Client: The target is an HTH iclR-type domain-containing protein from candidate division MSBL1.

Target sequence: MDKVIDEVLGPLADDYSIRILAATRDDGKTVRKLSRELDIPIATCYRRVKELVDANLLEVVDKKLTQEGKRATVLRTNVSFLQVSFEFEDRELKISIEPSEE

Starting antibody Fv, numbered sequentially along each chain: VH: QVQLQESGPGLVKPSETLSVTCTVSGGSIAFRWYAWGWIRQPPGKGLEWIGSITLIVGPNYNPSLKSRVTISVDTSKNQFSLKLSSVTAADTAVYYCARGQFIIIIRRGIDVLVYFNHWGQGTLVTVSS VL: DIQMTQSPSTLSASVGDSVTITCRASQSIGDYLAWYQQKPGKAPKLLIYKASTLQSGVPSRFSGSGSGTEFTLTISSLQPDDFATYYCQQYYSSPTTFGQGTKLEIK

This is the structural model for those sequences.
């Protein structure tokens, strides 16, 4: 139960995390681009991205050289389907996650 | 392309422990969002689910075999294994390892529901004196 | 345990035919049903999941339908490669269980 809550439901209950996953479905994006597009404070965005990568919900797909000569990671969601549903009458919580095709 | 390959002894004596290992290539067993299962098929008969394991929930076993079954993962070798203790002739079967997609259901406890989209070739294990 | 009963046990057909295989569950399983194809000496291959969703790479002549307790697999315009044994699987309740199989033979 605690692992399910922490690793699955925790990220799904977080607005920033959901918006990051949605914004990276089609195209990979850097943390700075995500922070700007989603209006997420940059330090918070880095923390959420790290948490999502650690949970295998987000993956590094590229690294780009910035004009300052630094490397920026490009991130894309690695799930294609994510559903959480609760049936009150049966008291049933269902969690469905489908990885993107390899 | 993920690939699964079973390896095991082929012949096991009655009352001993059957042990089969599945080696995974082309993908990582440490990735959280797949289930890793064992299914067996006695010669000329149908399919029986033995159990599955996920990193999130741990092992989930068929109640008919639960007292004799252990499924474990070795992420360093990218392998998962089946041990079935106290075997009899009824345990003679082709043993398949498989990767599947799973659904977590929480009612009174945690259930993991699985269907399997990648299978190994299978390995015949015969229980005989 | 939920029992899955397939019919017919054996089905004979010719190339170009359309055939239907039925799977019945002993209680409602919603749409948590998968279909597999197995050829002699080979592992099962997933065809359909969630009763009607075609697995990637499976030809569109395969289709599935049903919910609750009654499900069908339809194969239109049979090809030589389609002669095999077919299994349904419920994944609504643990333990997941399979039907006994339907052997599709060439006439």
């Amino acid at each position: 139960m605690d692992k399910v809550i922490d690793e699955v439901l925790g990220p799904l209950a977080d607005d920033y995390s959901i918006r990051i996953l949605a914004a990276t479905r089609d195209d990979g994006k850097t943390v700075r681009k995500l922070s700007r597009e989603l209006d997420i404070p940059i330090a918070t965005c880095y923390r959420r991205v790290k948490e999502l990568v650690d949970a295998n919900l987000l993956e590094v797909v590229d690294k780009k050289l910035t004009q300052e000569g630094k490397r920026a990671t490009v991130l894309r969601t690695n799930v294609s389907f994510l559903q959480v549903s609760f049936e009150f009458e049966d008291r049933e919580l269902k969690i469905s996650i489908e990885p993107s095709e390899e | 392309q993920v690939q699964l390959q079973e390896s095991g002894p082929g012949l096991v004596k009655p009352s001993e422990t059957l042990s089969v290992t599945c080696t995974v290539s082309g993908g990582s067993i440490a990735f959280r969002w797949y289930a890793w299962g064992w299914i067996r098929q006695p010669p000329g008969k149908g399919l029986e689910w033995i159990g599955s394991i996920t990193l999130i929930v741990g092992p989930n076993y068929n109640p008919s075999l639960k007292s004799r079954v252990t499924i474990s993962v070795d992420t360093s070798k990218n392998q998962f294994s089946l041990k079935l203790s106290s075997v009899t002739a009824a345990d003679t079967a082709v043993y398949y390892c498989a990767r599947g997609q799973f659904i977590i259901i929480i009612r009174r406890g945690i259930d993991v529901l699985v269907y399997f989209n990648h299978w190994g070739q299978g390995t015949l294990v015969t229980v005989s004196s | 345990d939920i029992q899955m009963t397939q019919s017919p046990s054996t089905l004979s057909a010719s190339v170009g035919d359309s055939v239907t295989i039925t799977c019945r569950a002993s209680q409602s399983i919603g749409d948590y049903l998968a279909w597999y194809q197995q050829k002699p000496g080979k592992a099962p291959k997933l065809l359909i999941y969630k009763a009607s969703t075609l697995q990637s790479g499976v030809p569109s002549r395969f289709s599935g339908s049903g919910s609750g307790t009654e499900f069908t697999l339809t194969i239109s315009s049979l090809q030589p490669d389609d002669f095999a044994t077919y299994y349904c699987q419920q994944y609504y309740s643990s333990p997941t269980t399979f039907g006994q199989g339907t052997k599709l033979e060439i006439k």

Consultant: All structures and binding effects here are computed, and only experiments could confirm them.

Client: The first candidate combines heavy-chain R99G and I104L. R99 forms a salt bridge with target E102, and I104 a backbone hydrogen bond with target I95. Is this variant expected to bind worse?

Consultant: Yes, far worse. No reliable pose emerges. Glycine cannot pair charges and may loosen CDR-H3, though the leucine could share the blame.

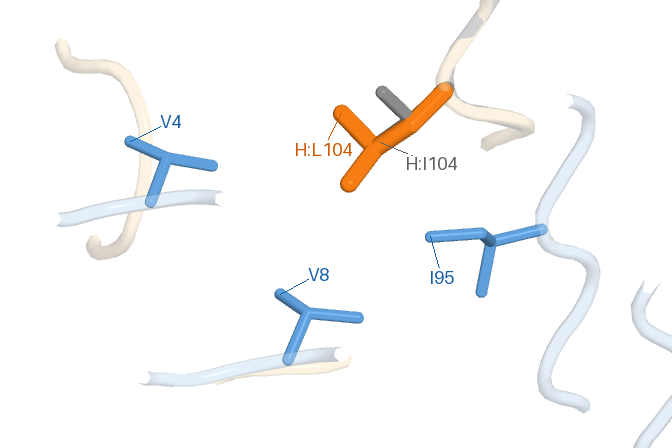
Heavy-chain I104L near target V4, V8 and I95, with the old side chain gray, the new one orange and target residues blue. Throughout, dashed lines are the polar contacts of just the one model drawn; the description keeps to bonds found in a majority of the models.

Client: Heavy-chain W33 rests against target V8, N56, L57 and I97 and hydrogen-bonds to the backbone of A55 and N56. Are heavy-chain W33F and R99K tolerated without loss of affinity?

Consultant: No, predicted affinity falls, and the pose is uncertain. Phenylalanine lacks the ring's hydrogen-bond donor, while lysine keeps arginine's charge but not its reach. Either could matter.

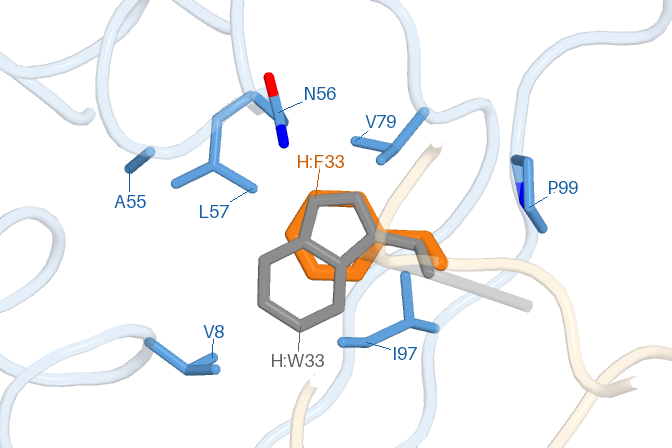
Heavy-chain W33F beside target V8, A55, N56, L57 and I97.

Client: Heavy-chain Y34 lies against target P99. Does heavy-chain Y34I with R99N gain affinity?

Consultant: No, it reduces predicted affinity. Without a dependable pose, I can only suspect the lost ring against proline or the lost positive charge.

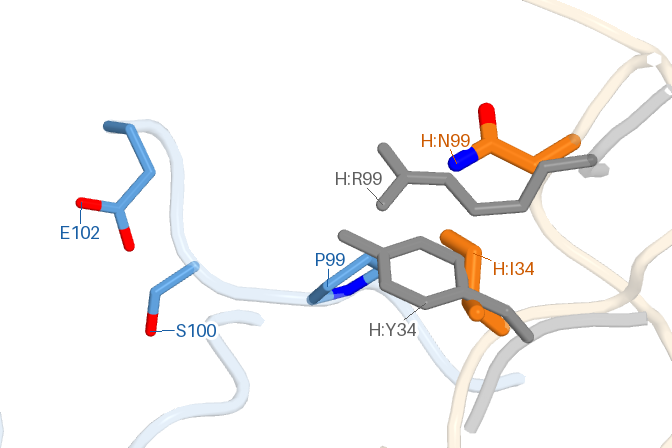
Heavy-chain Y34I and R99N near target P99, S100 and E102.

Client: Next come heavy-chain G26H, W33L, I103H and I105K. G26 has no stable contact, I103 touches target K94, and I105 touches E92 and K94. Will binding be worse?

Consultant: Yes, far worse in the prediction, with no clear placement. Leucine may underfill the W33 site, and the new lysine may repel target K94, but the four effects cannot be separated.

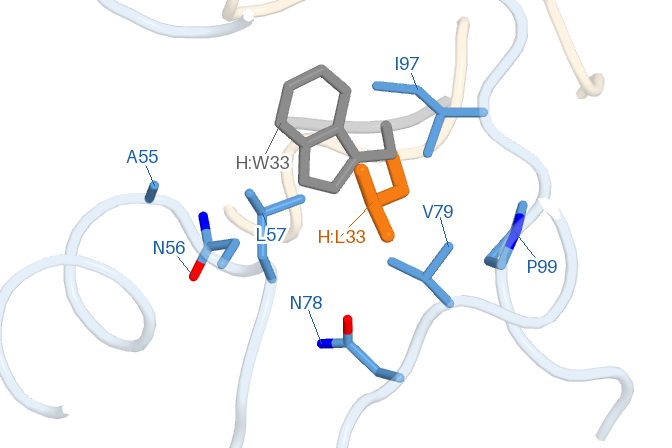
Heavy-chain W33L beside target N56, L57 and I97.

Client: Heavy-chain R32 forms a salt bridge with target E7, hydrogen-bonds to D54 and N56, and touches A55. Heavy-chain I110 meets target M1. Are R32M and I110V tolerated?

Consultant: Yes, with predicted affinity about unchanged, so the parent stays. M32 lies against target K3 and N56, while V110 only grazes M1. New contacts, including heavy-chain W33 with target V79, may offset the lost salt bridge.

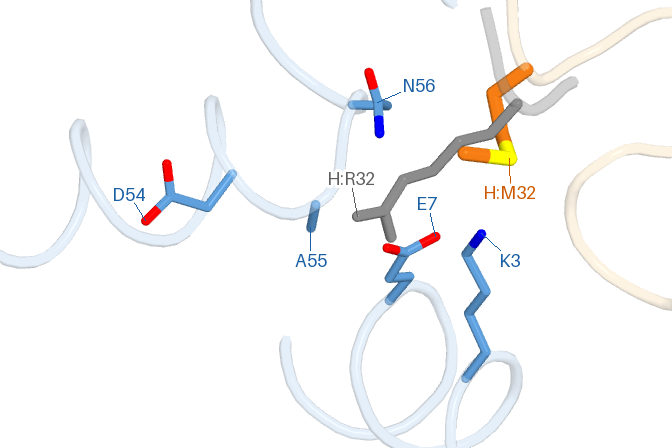
Heavy-chain R32M near target K3, E7 and N56.

Client: Heavy-chain I103 touches target K94, and heavy-chain Y115 just brushes target E98. Do I103F and Y115D improve affinity?

Consultant: No, computed affinity drops, and the pose is unresolved. Phenylalanine might crowd the target strand, or aspartate might repel E98.

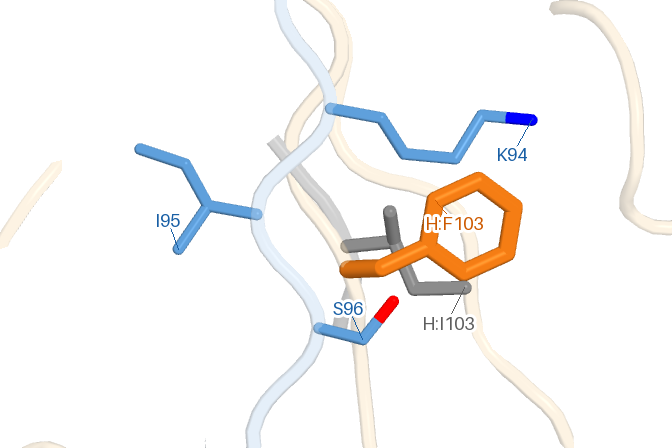
Heavy-chain I103F beside target K94, I95 and S96.

Client: Heavy-chain I56, in CDR-H2, sits against V4 and E7 on a target helix. Is heavy-chain I56E with R32I going to bind worse?

Consultant: Yes, predicted binding is far worse, with no trustworthy pose. Adding a negative charge beside target E7 while removing its arginine partner plausibly creates repulsion.

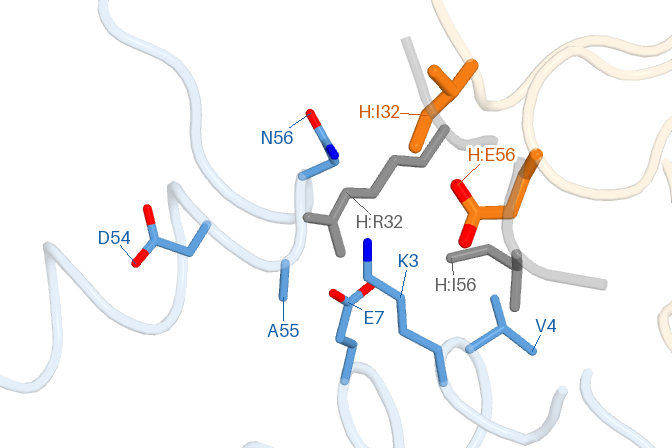
Heavy-chain R32I and I56E near target V4, E7 and D54.

Client: Heavy-chain A30 grazes target N56, F31 covers target N56, N78 and P99, and Y34 also meets P99. Light-chain Y32 hydrogen-bonds to target K94. Are heavy-chain A30N, F31H and Y34R plus light-chain Y32F tolerated?

Consultant: No, modelled affinity is lower. In the heavy chain, N30 has no lasting contact, H31 loses target N78, and R34 keeps P99 while bonding to the S100 backbone. Light-chain F32 touches K94 without a hydrogen bond. Heavy-chain R32 also loses its salt bridge, so CDR-H1 may sit less well.

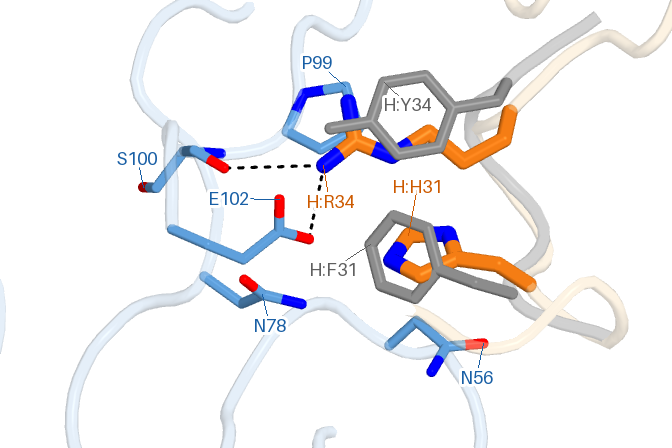
Heavy-chain F31H and Y34R near target N56, N78, P99 and S100.

Client: Heavy-chain I103 and light-chain Y32 both contact target K94. Are I103V and Y32Q gain-of-affinity replacements?

Consultant: No, predicted affinity is about the same, and the starting design remains the parent. Both contacts survive, and light-chain K50 gains a salt bridge with target E98. Smaller side chains seem adequate here.

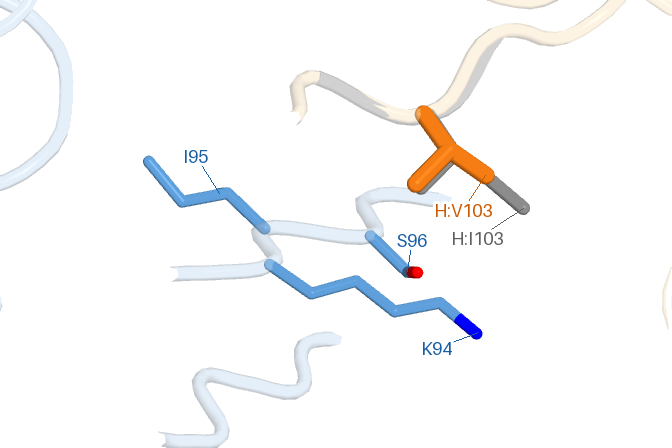
Heavy-chain I103V beside target K94, I95 and S96.

Client: Heavy-chain Q101 leans on target E98, while light-chain I29 has no steady contact. Will the Q101N and I29S variant bind worse?

Consultant: No, it is predicted to bind better and becomes the parent. N101 only skims target E98 and P99, and S29 still has no steady partner. The contacts do not explain the gain.

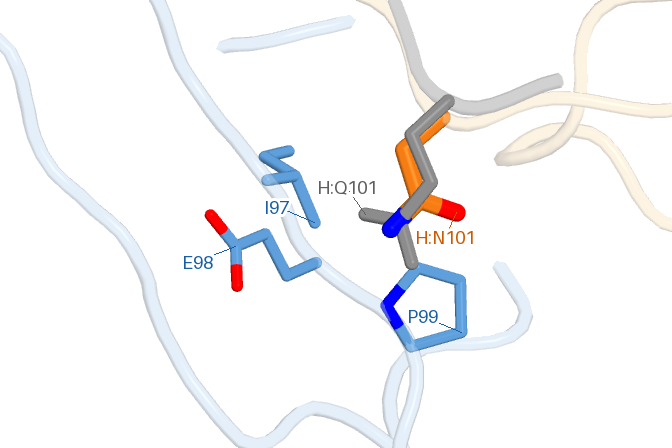
Heavy-chain Q101N near target I97, E98 and P99.

Client: Heavy-chain I106 touches target M1 and L93 and pairs with the L93 backbone. Is I106G tolerated alongside heavy-chain Y34S, at the P99 contact?

Consultant: No, predicted affinity falls sharply, leaving no settled pose. Both replacements remove packing surface, and glycine's flexibility may undermine the backbone pairing.

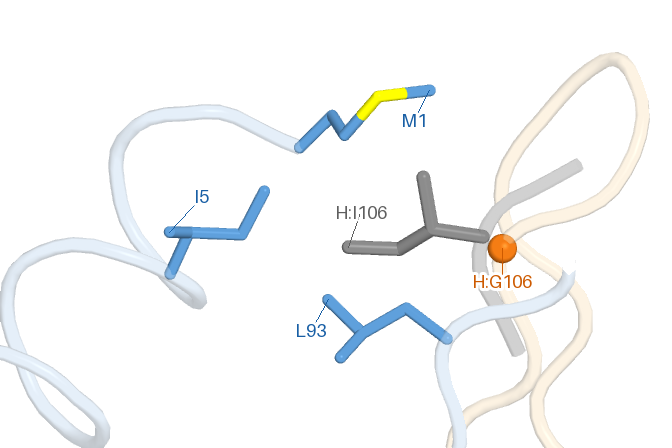
Heavy-chain I106G near target M1, I5 and L93.

Client: Heavy-chain W33 occupies the patch around target V8, L57 and I97, and heavy-chain V114 has no regular contact. Do W33E and V114I gain affinity?

Consultant: No, they greatly reduce computed affinity. The pose is unreliable, but placing a charge against those hydrophobic residues is the likelier cause.

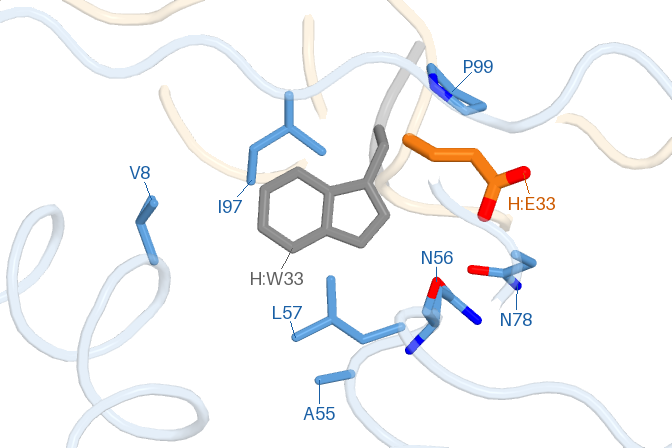
Heavy-chain W33E, laid onto the earlier design's pose, near target V8, L57 and I97.

Client: Heavy-chain F31 covers target N56, N78 and P99, and light-chain Y32 now only brushes target K94 and S96. Is F31L with Y32W going to bind worse?

Consultant: Yes, far worse by prediction, with no convincing pose. Leucine may not match the flat ring's fit, or tryptophan may be too bulky.

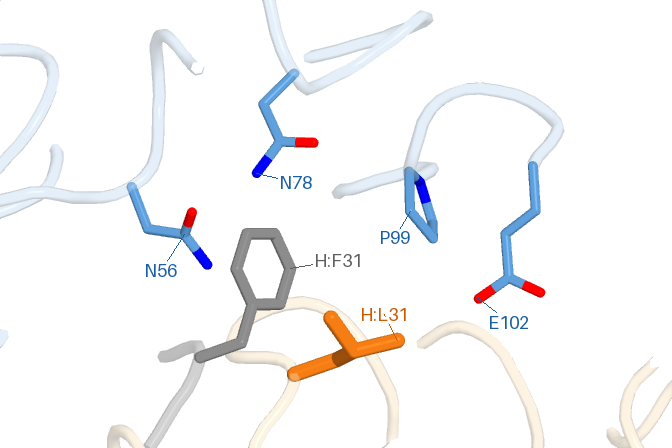
Heavy-chain F31L beside target N56, N78 and P99.

Client: Consider heavy-chain W33Y, F102I and I110P with light-chain S94N. W33 fills the hydrophobic patch, F102 skims target I95, S96 and I97, I110 touches target M1 and V4, and S94 has no stable contact. Are they tolerated?

Consultant: Yes, and predicted affinity even improves, so all four enter the parent. Y33 keeps the packing and the hydrogen bond to target A55's backbone. I102 pairs its backbone with target I97, P110 retains M1, and N94 remains unengaged. Isoleucine favors extended strands, so it may help CDR-H3 pair with the target, but no replacement can be credited alone.

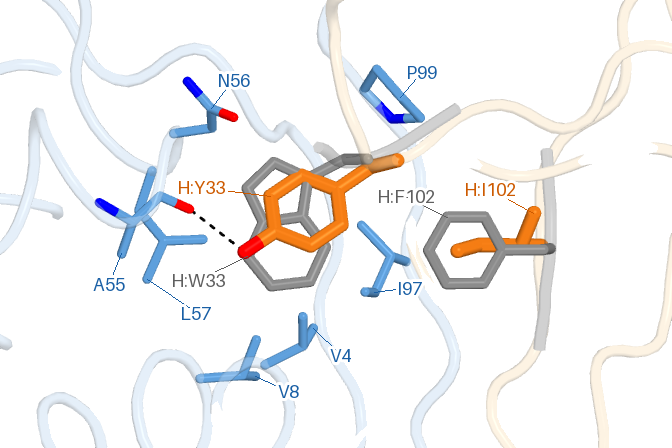
Heavy-chain W33Y and F102I near target V8, A55, L57 and I97.

Client: In this parent, light-chain Y32 hydrogen-bonds to target E92 and K94 and rests on K94. Heavy-chain A30 has no persistent contact. Do light-chain Y32L and heavy-chain A30N gain affinity?

Consultant: Yes, modelled affinity improves, and both carry forward. L32 scarcely reaches K94, N30 gains no steady contact, and heavy-chain I104 now meets target I5. CDR-H3 may settle better, though the contacts explain little.

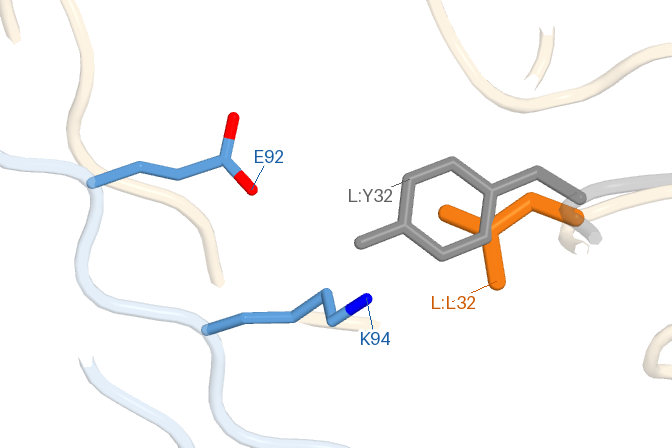
Light-chain Y32L near target E92 and K94.

Client: Heavy-chain F31 still covers target N56, N78 and P99, with heavy-chain Y33 in the neighboring patch. Will F31E with Y33W bind worse?

Consultant: Yes, it is expected to bind worse. E31 has no stable contact, while W33 meets target V4, V8, L57 and I97 and bonds to the N56 backbone. Losing the phenylalanine's packing seems the likelier cost.

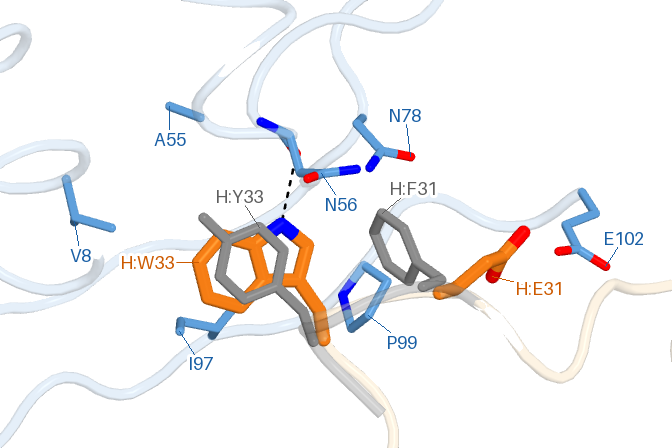
Heavy-chain Y33W and F31E near target V8, N56, N78 and P99.

Client: Heavy-chain N117 lightly touches target E101. Is N117W tolerated together with heavy-chain F31H?

Consultant: No, predicted affinity declines. W117 lies against E101, but H31 keeps only target P99, and heavy-chain R32 loses its hydrogen bond to target N56. The smaller, more polar ring probably covers this surface less well.

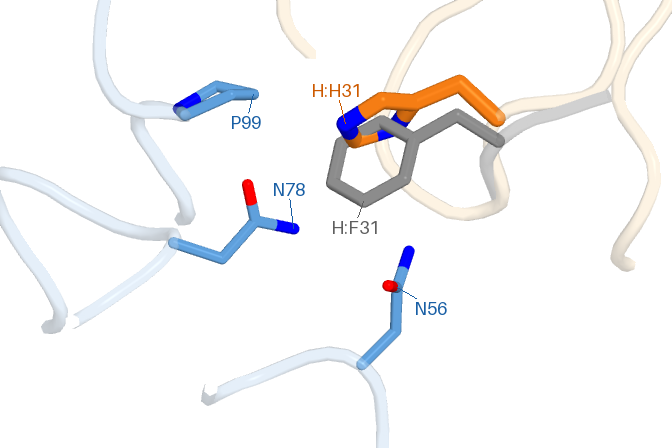
Heavy-chain F31H beside target N56, N78 and P99.

Client: Which design is best overall?

Consultant: The one carrying heavy-chain A30N, W33Y, Q101N, F102I and I110P with light-chain I29S, Y32L and S94N. It is predicted to bind far better than the start, with a confidently modelled interface.

Its sequence: VH: QVQLQESGPGLVKPSETLSVTCTVSGGSINFRYYAWGWIRQPPGKGLEWIGSITLIVGPNYNPSLKSRVTISVDTSKNQFSLKLSSVTAADTAVYYCARGNIIIIIRRGPDVLVYFNHWGQGTLVTVSS VL: DIQMTQSPSTLSASVGDSVTITCRASQSSGDLLAWYQQKPGKAPKLLIYKASTLQSGVPSRFSGSGSGTEFTLTISSLQPDDFATYYCQQYYSNPTTFGQGTKLEIK

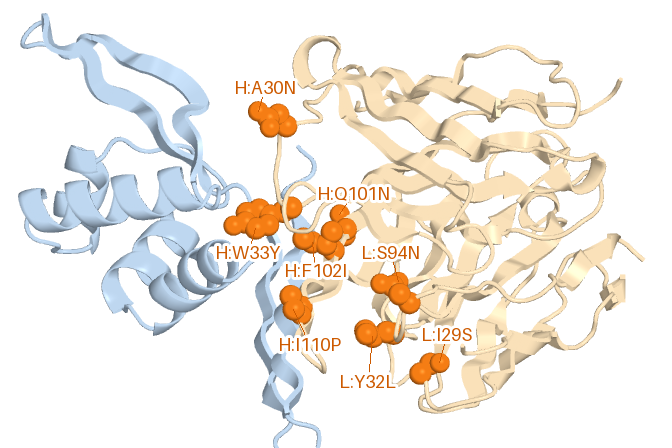
The final complex, with the target pale blue, the binder pale orange and side chains that differ from the start as orange spheres.

Client: What does this target want from a binder?

Consultant: The predictions favor an aromatic heavy-chain CDR-H1: phenylalanine at 31 over target N56, N78 and P99, tyrosine or tryptophan at 33 to combine hydrophobic packing with a hydrogen bond, and tyrosine at 34 against P99.

They also favor a strand-like CDR-H3, with heavy-chain I102, I104 and I106 pairing backbones with target I97, I95 and L93. Hydrophobic heavy-chain I56, I104, I106 and P110 cover the target's N-terminal region. Heavy-chain R32, R99 and R107 meet target E7, E101 and E92 in the final model, although methionine at 32 appears tolerable. Light-chain position 32 seems to need neither a ring nor a hydrogen bond.

They disfavor replacing heavy-chain F31, Y34 or R99, putting acids at heavy-chain 31, 33 or 56, and introducing glycine into the paired strand. Every candidate carries several replacements, so these preferences for single positions remain inferences.